# Side-chain swaps in a minibinder against a Desulfovibrio cupin

The surface this binder covers is a set of β-strands and adjoining loops on a Cupin 2 conserved barrel domain-containing protein from Desulfovibrio. Valines, leucines and isoleucines lie there alongside charged glutamates and arginines. The binder, 92 residues long, faces them with its second, third and fourth helices.

Target sequence: MTQPNHETIINTRNVLVRVMRLGPRESSPQHFHTEITDTMVGLSGPVVVTEHAVAAITSGEQTGTPQPKEKATEVAVSLAPGERHSVPPLTSHSVSNPGDEPVEYLLIQGVGKYDFILTV

Starting binder: MSKKERKVEKALDQAAEEAKKKGDPDGLEAVKILKTLLRRVKGKFDNDPEAFEKFLSNEETFEALIIFVAGENPRKLRAFRKFLRFIFKDRR

Backbone model:
């Protein structure tokens, strides 16, 4: 429960394409996908994609034990209408509307098993 | 209608004809998907023709879509790469 309002344009075994809608100052839940890549294109704007990268990808025990929460590494990309950004699998992200007017973006998802994993 | 949009529509029609001649149902399905996408996205840019032009000019968006539609099928990828070259690398 929590995905933004949307309209499905294309739904095939390999690709899912939707128009996503965000009201004023609304954000999607923070989430990730295990197999699919999200490609987002701004339709109206701006739309901000925020990735919550985990810095703990090393052995951890040799340089300390980093925790994902302790390394709050966030990268934000603002999409004007027509601009594109892709988020790879296993990357926690959210999409937000920082403005006072509703916005839309195109979401192209594939290839692989679709899931939607909340990361709170 | 912009010249870029006409070029894209012509390229899709040509890709569909080529797929029919080769008996390539995957290619026909991919053209149908791209046509559907373009029709719906065009409506989202009604008041912003520069943004629609940016979308139409974004080769990486089309390439990502084609890879998703084609999967890892080399024949489909080759056919769609010819489509992309026609749209993005025409030097007249």
């Amino acid at each position: 429960m929590t995905q933004p309002n949307h309209e499905t344009i294309i739904n095939t075994r390999n690709v899912l394409v939707r128009v996503m809608r965000l009201g004023p100052r609304e954000s999607s839940p923070q989430h990730f996908h295990t197999e699919i890549t999200d490609t987002m294109v701004g339709l109206s704007g701006p739309v901000v994609v925020t990735e919550h990268a985990v810095a703990a990808i090393t052995s951890g025990e040799q340089t300390g034990t980093p925790q994902p929460k302790e390394k709050a590494t966030e990268v934000a990309v603002s999409l004007a209408p027509g601009e594109r950004h892709s988020v790879p699998p296993l990357t926690s992200h959210s999409v937000s509307n920082p403005g006072d007017e509703p916005v839309e973006y195109l979401l192209i998802q594939g290839v692989g098993k679709y899931d939607f994993i909340l990361t709170v | 209608m912009s010249k870029k949009e006409r070029k894209v529509e012509k390229a899709l029609d040509q890709a569909a004809e080529e797929a029919k001649k080769k008996g390539d149902p995957d290619g026909l399905e991919a053209v149908k998907i791209l046509k559907t996408l373009l029709r719906r996205v065009k409506g989202k840019f009604d008041n912003d023709p520069e943004a629609f032009e940016k979308f139409l000019s974004n080769e990486e968006t089309f390439e990502a879509l084609i890879i998703f539609v084609a999967g890892e099928n080399p024949r489909k990828l080759r056919a769609f790469r010819k489509f992309l070259r026609f749209i993005f690398k025409d030097r007249r």

Every structure here, and every gain, loss or tie, is computed rather than measured. Each variant is built on and compared with the baseline, the best design so far.

## Histidine in place of Lys54

Histidine in place of Lys54 seems unfavorable to predicted binding. On helix 3, the lysine rests against target Gly82 and forms a salt bridge with Glu83. Histidine touches both but makes no bridge, probably because it is shorter and mostly uncharged.

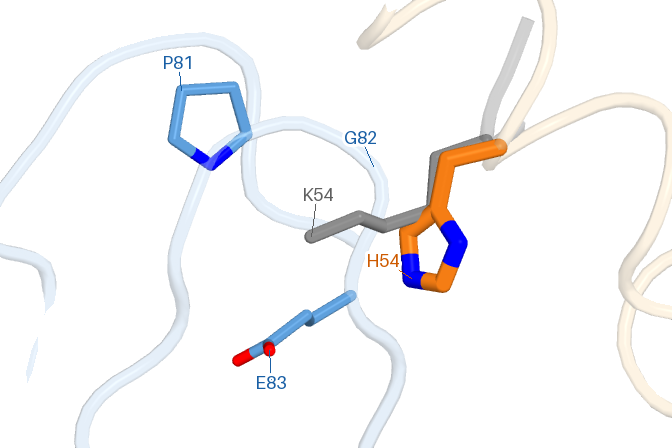
Histidine in place of Lys54 near target Pro81, Gly82 and Glu83, with the old side chain gray, the new one orange and target residues blue. The close-ups each come from a single predicted structure, whose polar contacts are dashed; the description keeps to bonds found in a majority of the models.

## Arginine in place of Leu65

The variant with arginine in place of Leu65 is predicted to bind worse. Leucine, on helix 4, packs against target Ile108, whereas arginine finds no lasting partner. Binder Phe68 also loses target Val15, Gln109 and Val111, suggesting that a charge on this nonpolar patch unsettles the helix.

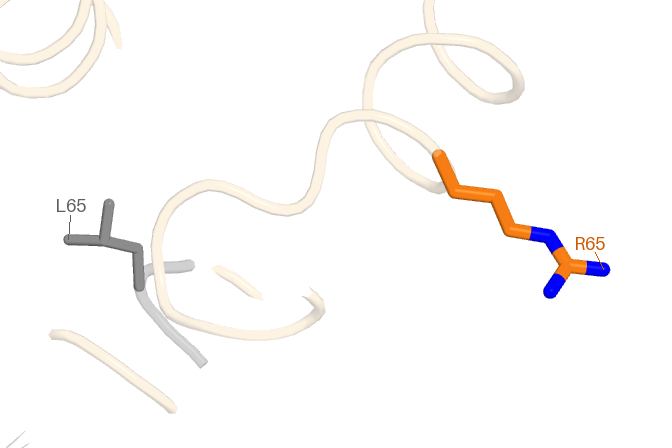
Arginine in place of Leu65, with the old binder laid onto the new pose and no target residue near enough to draw.

## Threonine in place of Phe45, leucine in place of Asp48

Threonine in place of Phe45 and leucine in place of Asp48 make the binder's predicted binding far worse. Phe45, on helix 2, covers target Leu43, Pro81 and Gly82, while the loop residue Asp48 only grazes Pro81. The variant cannot be placed reliably on the target. Losing the ring is a plausible cause, but neither swap is tested alone.

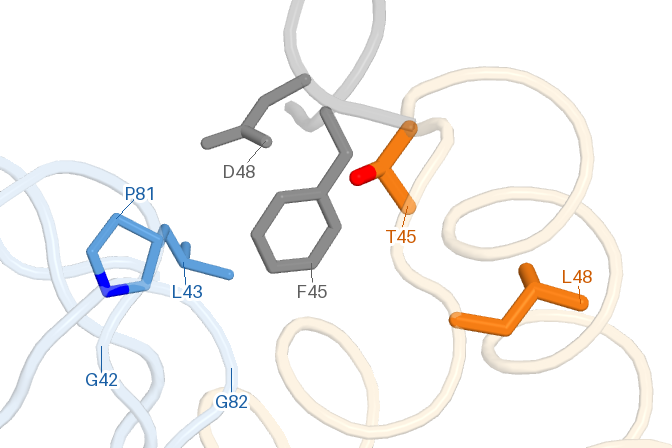
Thr45 and Leu48 near target Gly42, Leu43, Pro81 and Gly82, with the variant laid onto the earlier pose.

## Valine in place of Phe68

Here valine in place of Phe68 keeps modelled binding about steady. From helix 4, the ring spans target Val15, Ile108, Gln109, Gly110 and Val111. Valine retains Val15, Ile108 and Gly110, and binder Leu37 picks up target Ile9. The ring's wider reach appears dispensable, though the tie leaves the baseline unchanged.

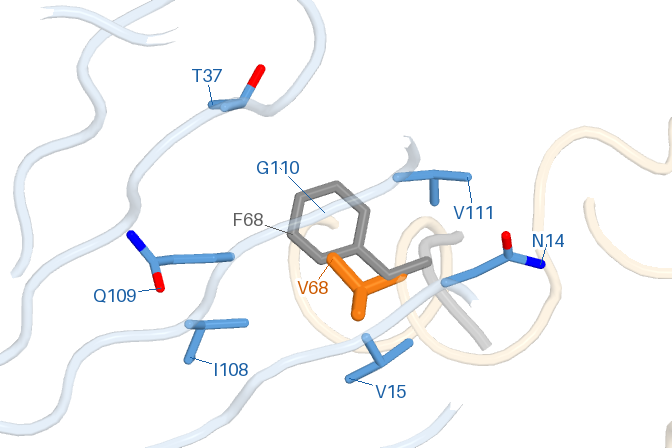
Valine in place of Phe68, with target residues including Val15, Ile108 and Gly110.

## Glutamate in place of Lys44, arginine in place of Phe55

With glutamate in place of Lys44 and arginine in place of Phe55, predicted binding comes out far weaker. Lys44, on helix 2, bridges to target Glu104 and lies across Val19 and Leu43, close to the like-charged Arg21. Phe55, on helix 3, covers target Val41. No dependable pose emerges. Either an acid facing Glu104 or a charge on Val41 could be responsible.

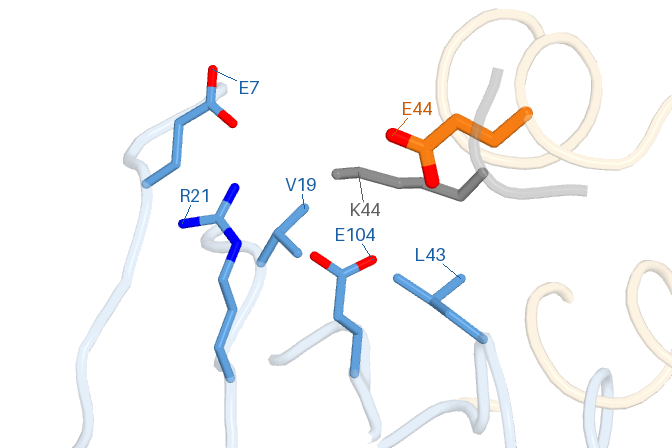
Glutamate in place of Lys44 near target Glu7, Arg21 and Glu104, with the variant laid onto the earlier pose.

## Aspartate in place of Asn58

The computed verdict on aspartate in place of Asn58 is stabilizing for binding. In the loop before helix 4, asparagine only brushes target Arg84. Aspartate, similar in shape but negative, packs against it and forms a salt bridge, which likely explains the gain. Binder Leu37 also reaches target Ile9. This variant becomes the baseline.

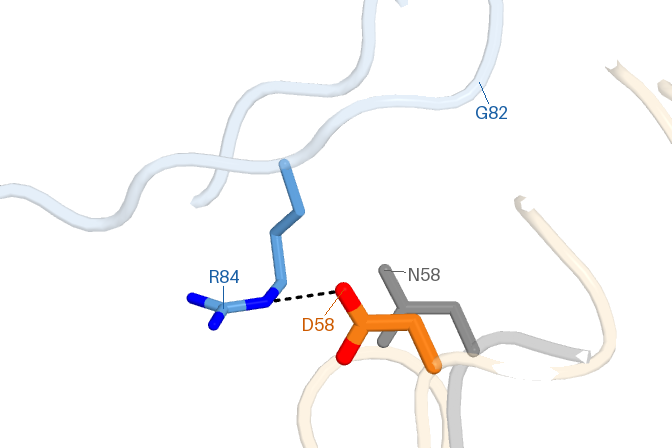
Aspartate in place of Asn58 beside target Gly82 and Arg84.

## Alanine in place of Phe68

Alanine in place of Phe68 appears favorable to predicted binding. It gives up the ring's broad contact and merely skims target Val15, Val17 and Ile108. Its neighbors gain, however: binder Ala64 now meets target Thr39 and Ile108, and binder Ile67 meets Val111. Trimming the side chain this far may let helix 4 settle closer. Ala68 joins Asp58 in the baseline.

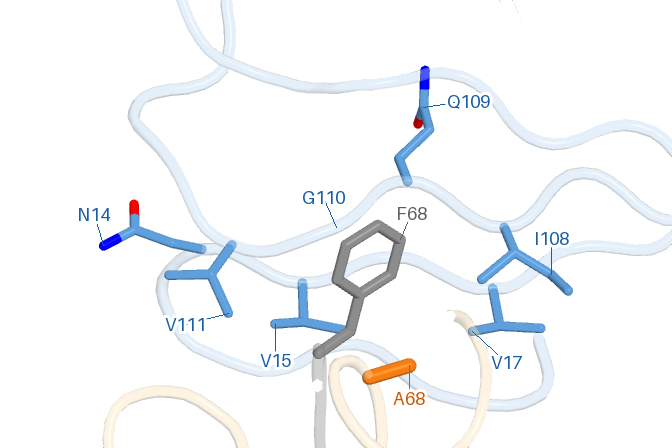
Alanine in place of Phe68, with target residues including Val15, Val17, Ile108 and Val111.

## Isoleucine in place of Phe45, tyrosine in place of Asp58

The variant with isoleucine in place of Phe45 and tyrosine in place of Asp58 is expected to bind far worse. Isoleucine keeps target Leu43 but misses Pro81 and Gly82, and tyrosine touches target Arg84 without a salt bridge. Binder Leu37 also loses target Ile10, and binder Lys44 loses Glu7 and Val19. The cost cannot be divided between the swaps.

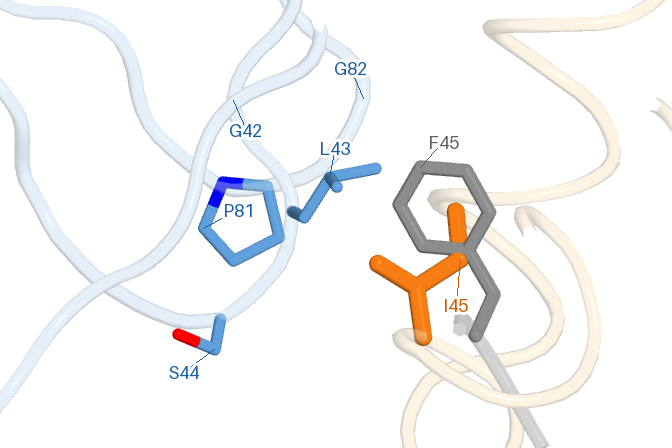
Isoleucine in place of Phe45, with target residues including Leu43, Pro81 and Gly82.

## Methionine in place of Leu37

Methionine in place of Leu37 makes the binder bind worse in the model. On helix 2, leucine contacts target Ile9 and Ile10, while methionine keeps only Ile10. Binder Ala64 and Ile67 also lose target Ile108 and Val111. A flexible, unbranched chain may fit here less snugly.

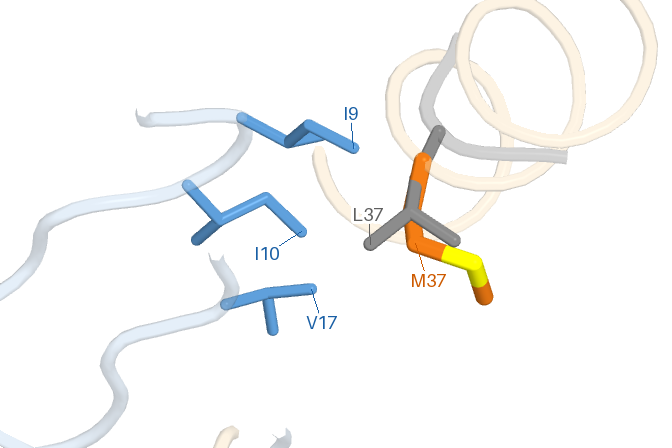
Methionine in place of Leu37 near target Ile9, Ile10 and Val17.

## Asparagine in place of Asp46

Here asparagine in place of Asp46 lowers predicted binding. Neither residue holds on to the target from this loop. Elsewhere, binder Lys44 loses its bridge to target Glu104 and binder Ala64 leaves Ile108, while binder Arg40 gains a hydrogen bond to the Ile9 backbone. Any effect seems indirect, and the contacts do not reveal its cause.

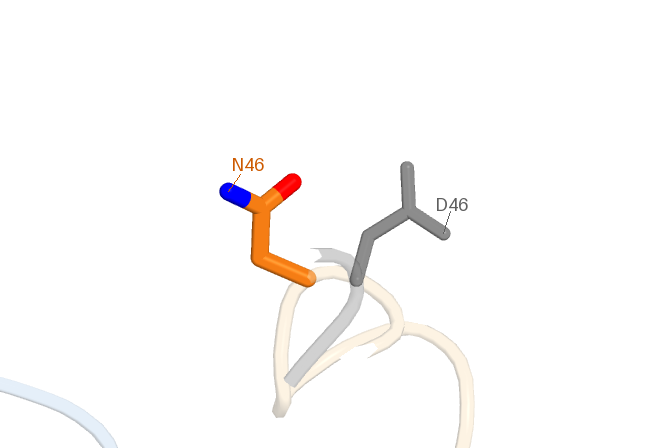
Asparagine in place of Asp46, with no target residue near enough to draw.

## Tyrosine in place of Phe55

With tyrosine in place of Phe55, computed binding is weaker than the baseline's. The ring stays on target Val41 and adds Leu106, but binder Leu37 trades target Ile9 for Val17, and binder Ala64 and Ile67 lose Ile108 and Val111. The added hydroxyl may sit poorly among these nonpolar side chains.

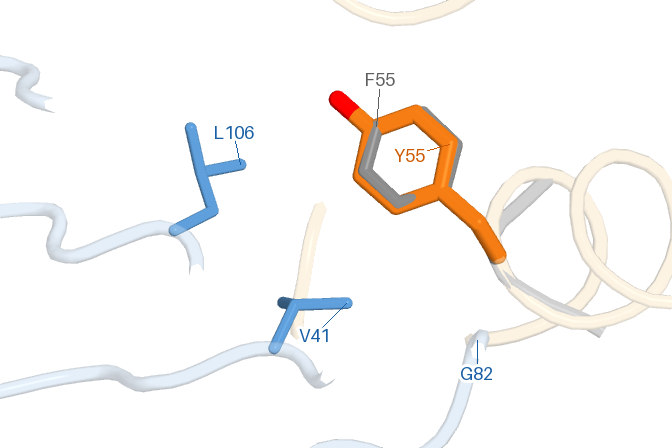
Tyrosine in place of Phe55 near target Val41, Gly82 and Leu106.

## Isoleucine in place of Ala68

Isoleucine in place of Ala68 is judged strongly destabilizing for predicted binding. It replaces alanine's light touch with packing on target Val15, Ile108, Gln109, Gly110 and Val111, much like the original phenylalanine. Binder Ala64 and Ile67 lose Ile108 and Val111 in exchange. A larger side chain may prop the helix away, so a residue's own contacts can mislead.

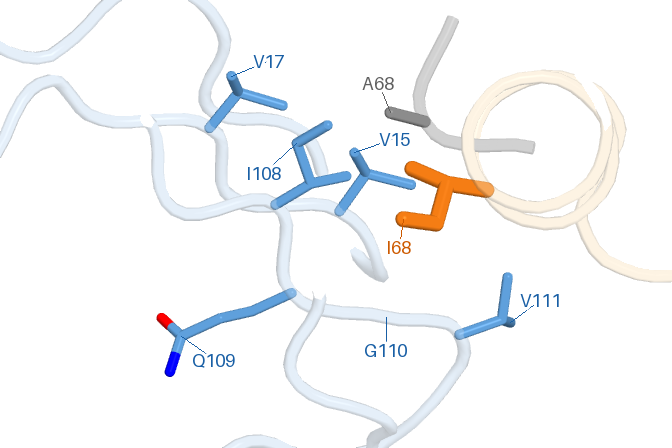
Isoleucine in place of Ala68, with target residues including Val15, Ile108 and Val111.

## Valine in place of Ile33, tryptophan in place of Phe45

Valine in place of Ile33 and tryptophan in place of Phe45 together look highly unfavorable to modelled binding. On helix 2, valine preserves the contact with target Ile10. Tryptophan keeps phenylalanine's partners, adding target Val41 and a hydrogen bond to the Leu43 backbone. Yet binder Leu37 shifts from target Ile9 to Leu106, and helix 4 loses contacts with Ile108 and Val111. The bigger ring might displace the binder, though valine may contribute too.

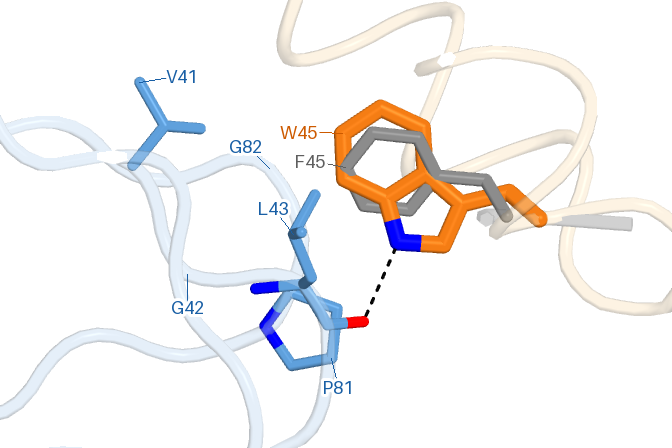
Tryptophan in place of Phe45, with target residues including Val41, Leu43 and Pro81.

## Asparagine in place of Asp58

The variant with asparagine in place of Asp58 is predicted to bind far worse. The salt bridge to target Arg84 disappears, leaving a glancing contact, and binder Ala64 and Ile67 lose target Thr39, Ile108 and Val111. This reversal supports the value of the charge, which may also help hold helix 4 down.

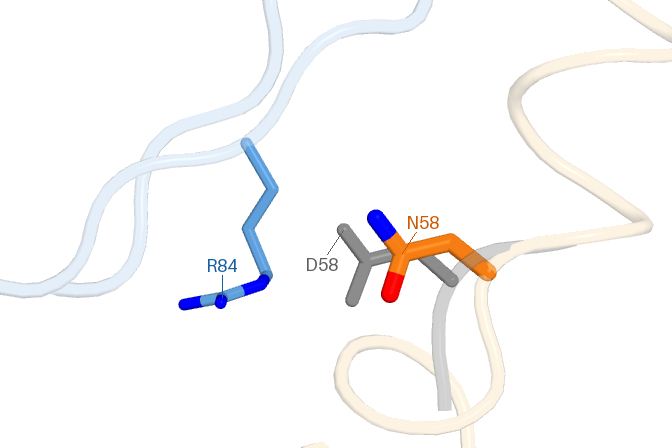
Asparagine in place of Asp58 beside target Arg84.

## Isoleucine in place of Leu37

Isoleucine in place of Leu37 makes no real difference to predicted binding. It keeps target Ile9 and releases Ile10, the opposite of methionine. Either branched side chain seems adequate here, and the baseline retains leucine.

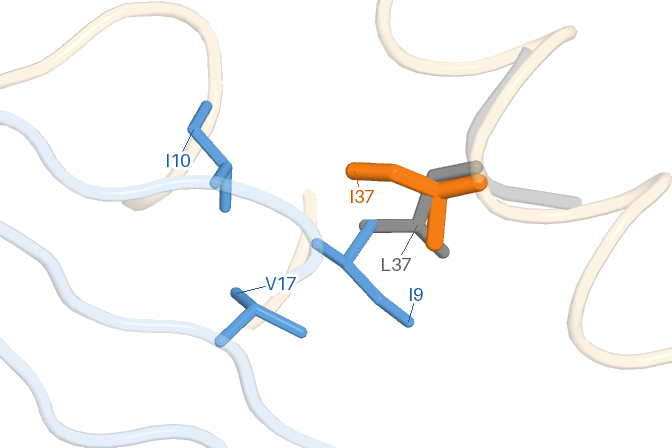
Isoleucine in place of Leu37 near target Ile9, Ile10 and Val17.

## Phenylalanine in place of Leu65, leucine in place of Ile67

Here phenylalanine in place of Leu65 and leucine in place of Ile67 lower computed binding. The ring adds target Val17 to Ile108, but Leu67 drops isoleucine's contact with target Val111. Binder Leu37 and Ala64 also lose target Ile9 and Ile108. Both swaps stay hydrophobic, so shape is the likelier problem, at either position.

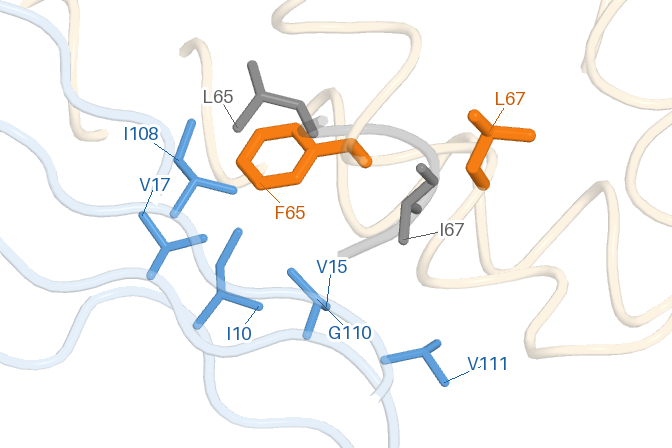
Phe65 and Leu67, with target residues including Val17, Ile108 and Val111.

## Arginine in place of Lys44, asparagine in place of Thr61

With arginine in place of Lys44 and asparagine in place of Thr61, expected binding comes out weaker. Arginine reproduces lysine's contacts, including bridges to target Glu7 and Glu104. On helix 4, asparagine grazes target Val41 and Arg84 just as threonine does. Binder Leu37, Phe45 and Ala64 lose target Ile9, Pro81 and Thr39 respectively, but the swapped residues' own contacts do not explain the decline.

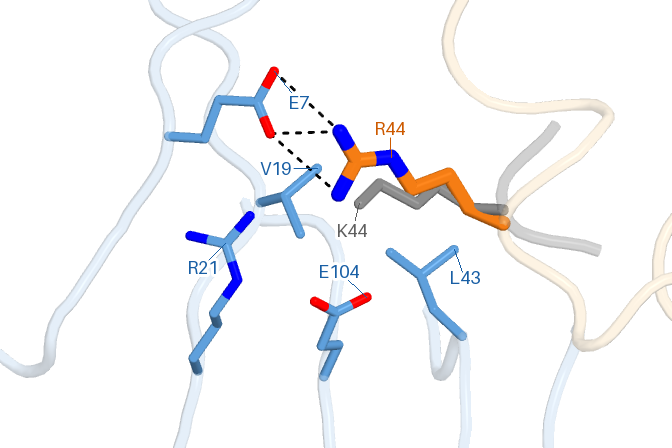
Arginine in place of Lys44, with target residues including Glu7, Arg21 and Glu104.

## Leucine in place of Ala64, glutamine in place of Gly71

The prediction for leucine in place of Ala64 with glutamine in place of Gly71 is stabilizing for binding. Leucine offers more nonpolar surface to alanine's partners, target Thr39 and Ile108. In the loop after helix 4, glycine's faint contact with target Val15 and Val111 gives way to glutamine packing on Thr12. Binder Phe55, Leu65 and Ala68 gain target Leu106, Val17 and Ile10 respectively, although binder Ile33 leaves Ile10. Both swaps enter the baseline, with neither credited alone.

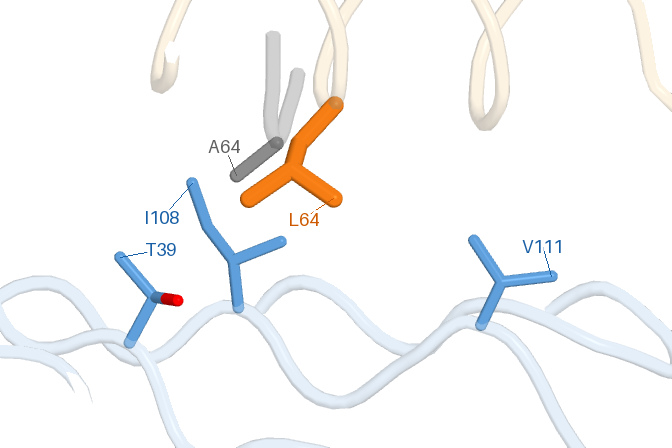
Leucine in place of Ala64 near target Thr39, Ile108 and Val111.

## Methionine in place of Leu37

On this baseline, methionine in place of Leu37 appears highly unfavorable to predicted binding. It again keeps target Ile10 and loses Ile9. Binder Ile33 regains Ile10, but Leu65, Ile67 and Ala68 lose target Val17, Val111 and Ile10 respectively. A poor fit on helix 2 apparently disturbs helix 4 too.

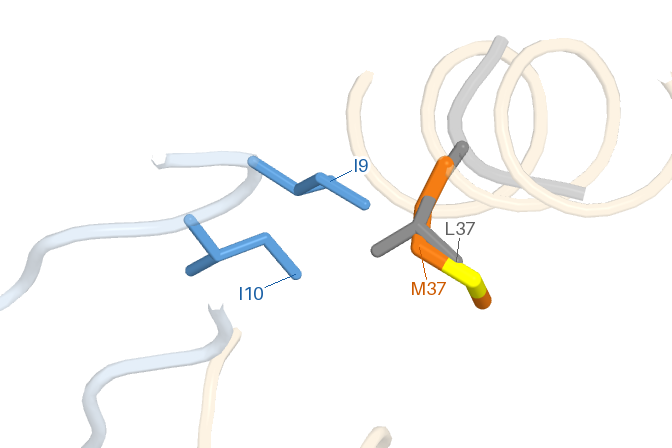
Methionine in place of Leu37 beside target Ile9 and Ile10.

## What this target wants from a binder

The best design overall carries Asp58, Leu64, Ala68 and Gln71. It is predicted to bind far better than the starting binder, with a confidently modelled interface.

Final binder: MSKKERKVEKALDQAAEEAKKKGDPDGLEAVKILKTLLRRVKGKFDNDPEAFEKFLSDEETFELLIIAVAQENPRKLRAFRKFLRFIFKDRR

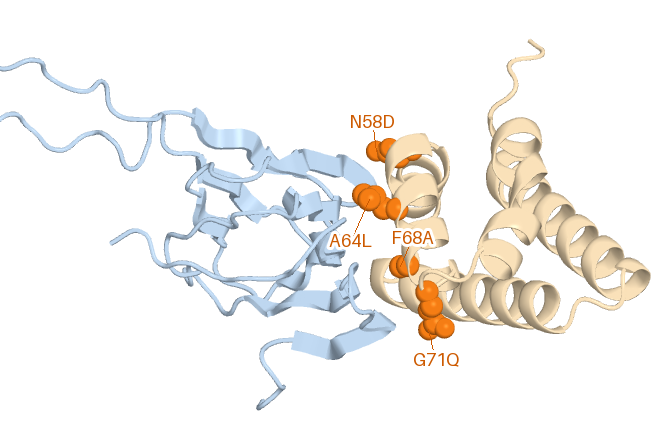
The final complex, with the target pale blue, the binder pale orange and side chains that differ from the start as orange spheres.

The predictions favor nonpolar packing across the strands: leucine or isoleucine at binder position 37 against target Ile9, Phe55 on Leu106, Leu65 on Val17 and Ile108, and Ile67 on Val111. Alanine suits position 68, apparently by leaving its neighbors room. Binder Leu64, on target Thr39 and Ile108, is favored together with Gln71 on Thr12. Phe45 is worth keeping over target Leu43, Pro81 and Gly82, although it is only ever replaced alongside another swap.

Around that packing, the predictions favor complementary charges, most clearly binder Asp58 on target Arg84 and binder Lys54 on Glu83. The final model also pairs binder Lys44 with target Glu7 and Glu104, Arg40 with Glu7, Glu60 with Arg84 and Glu72 with Arg13, though none of these is tested alone.

They disfavor removing the charge at binder positions 46, 54 or 58, and placing methionine at 37, tyrosine at 55, arginine at 65 or isoleucine at 68. Extra contacts from one side chain are a poor bargain when the rest of the interface loosens.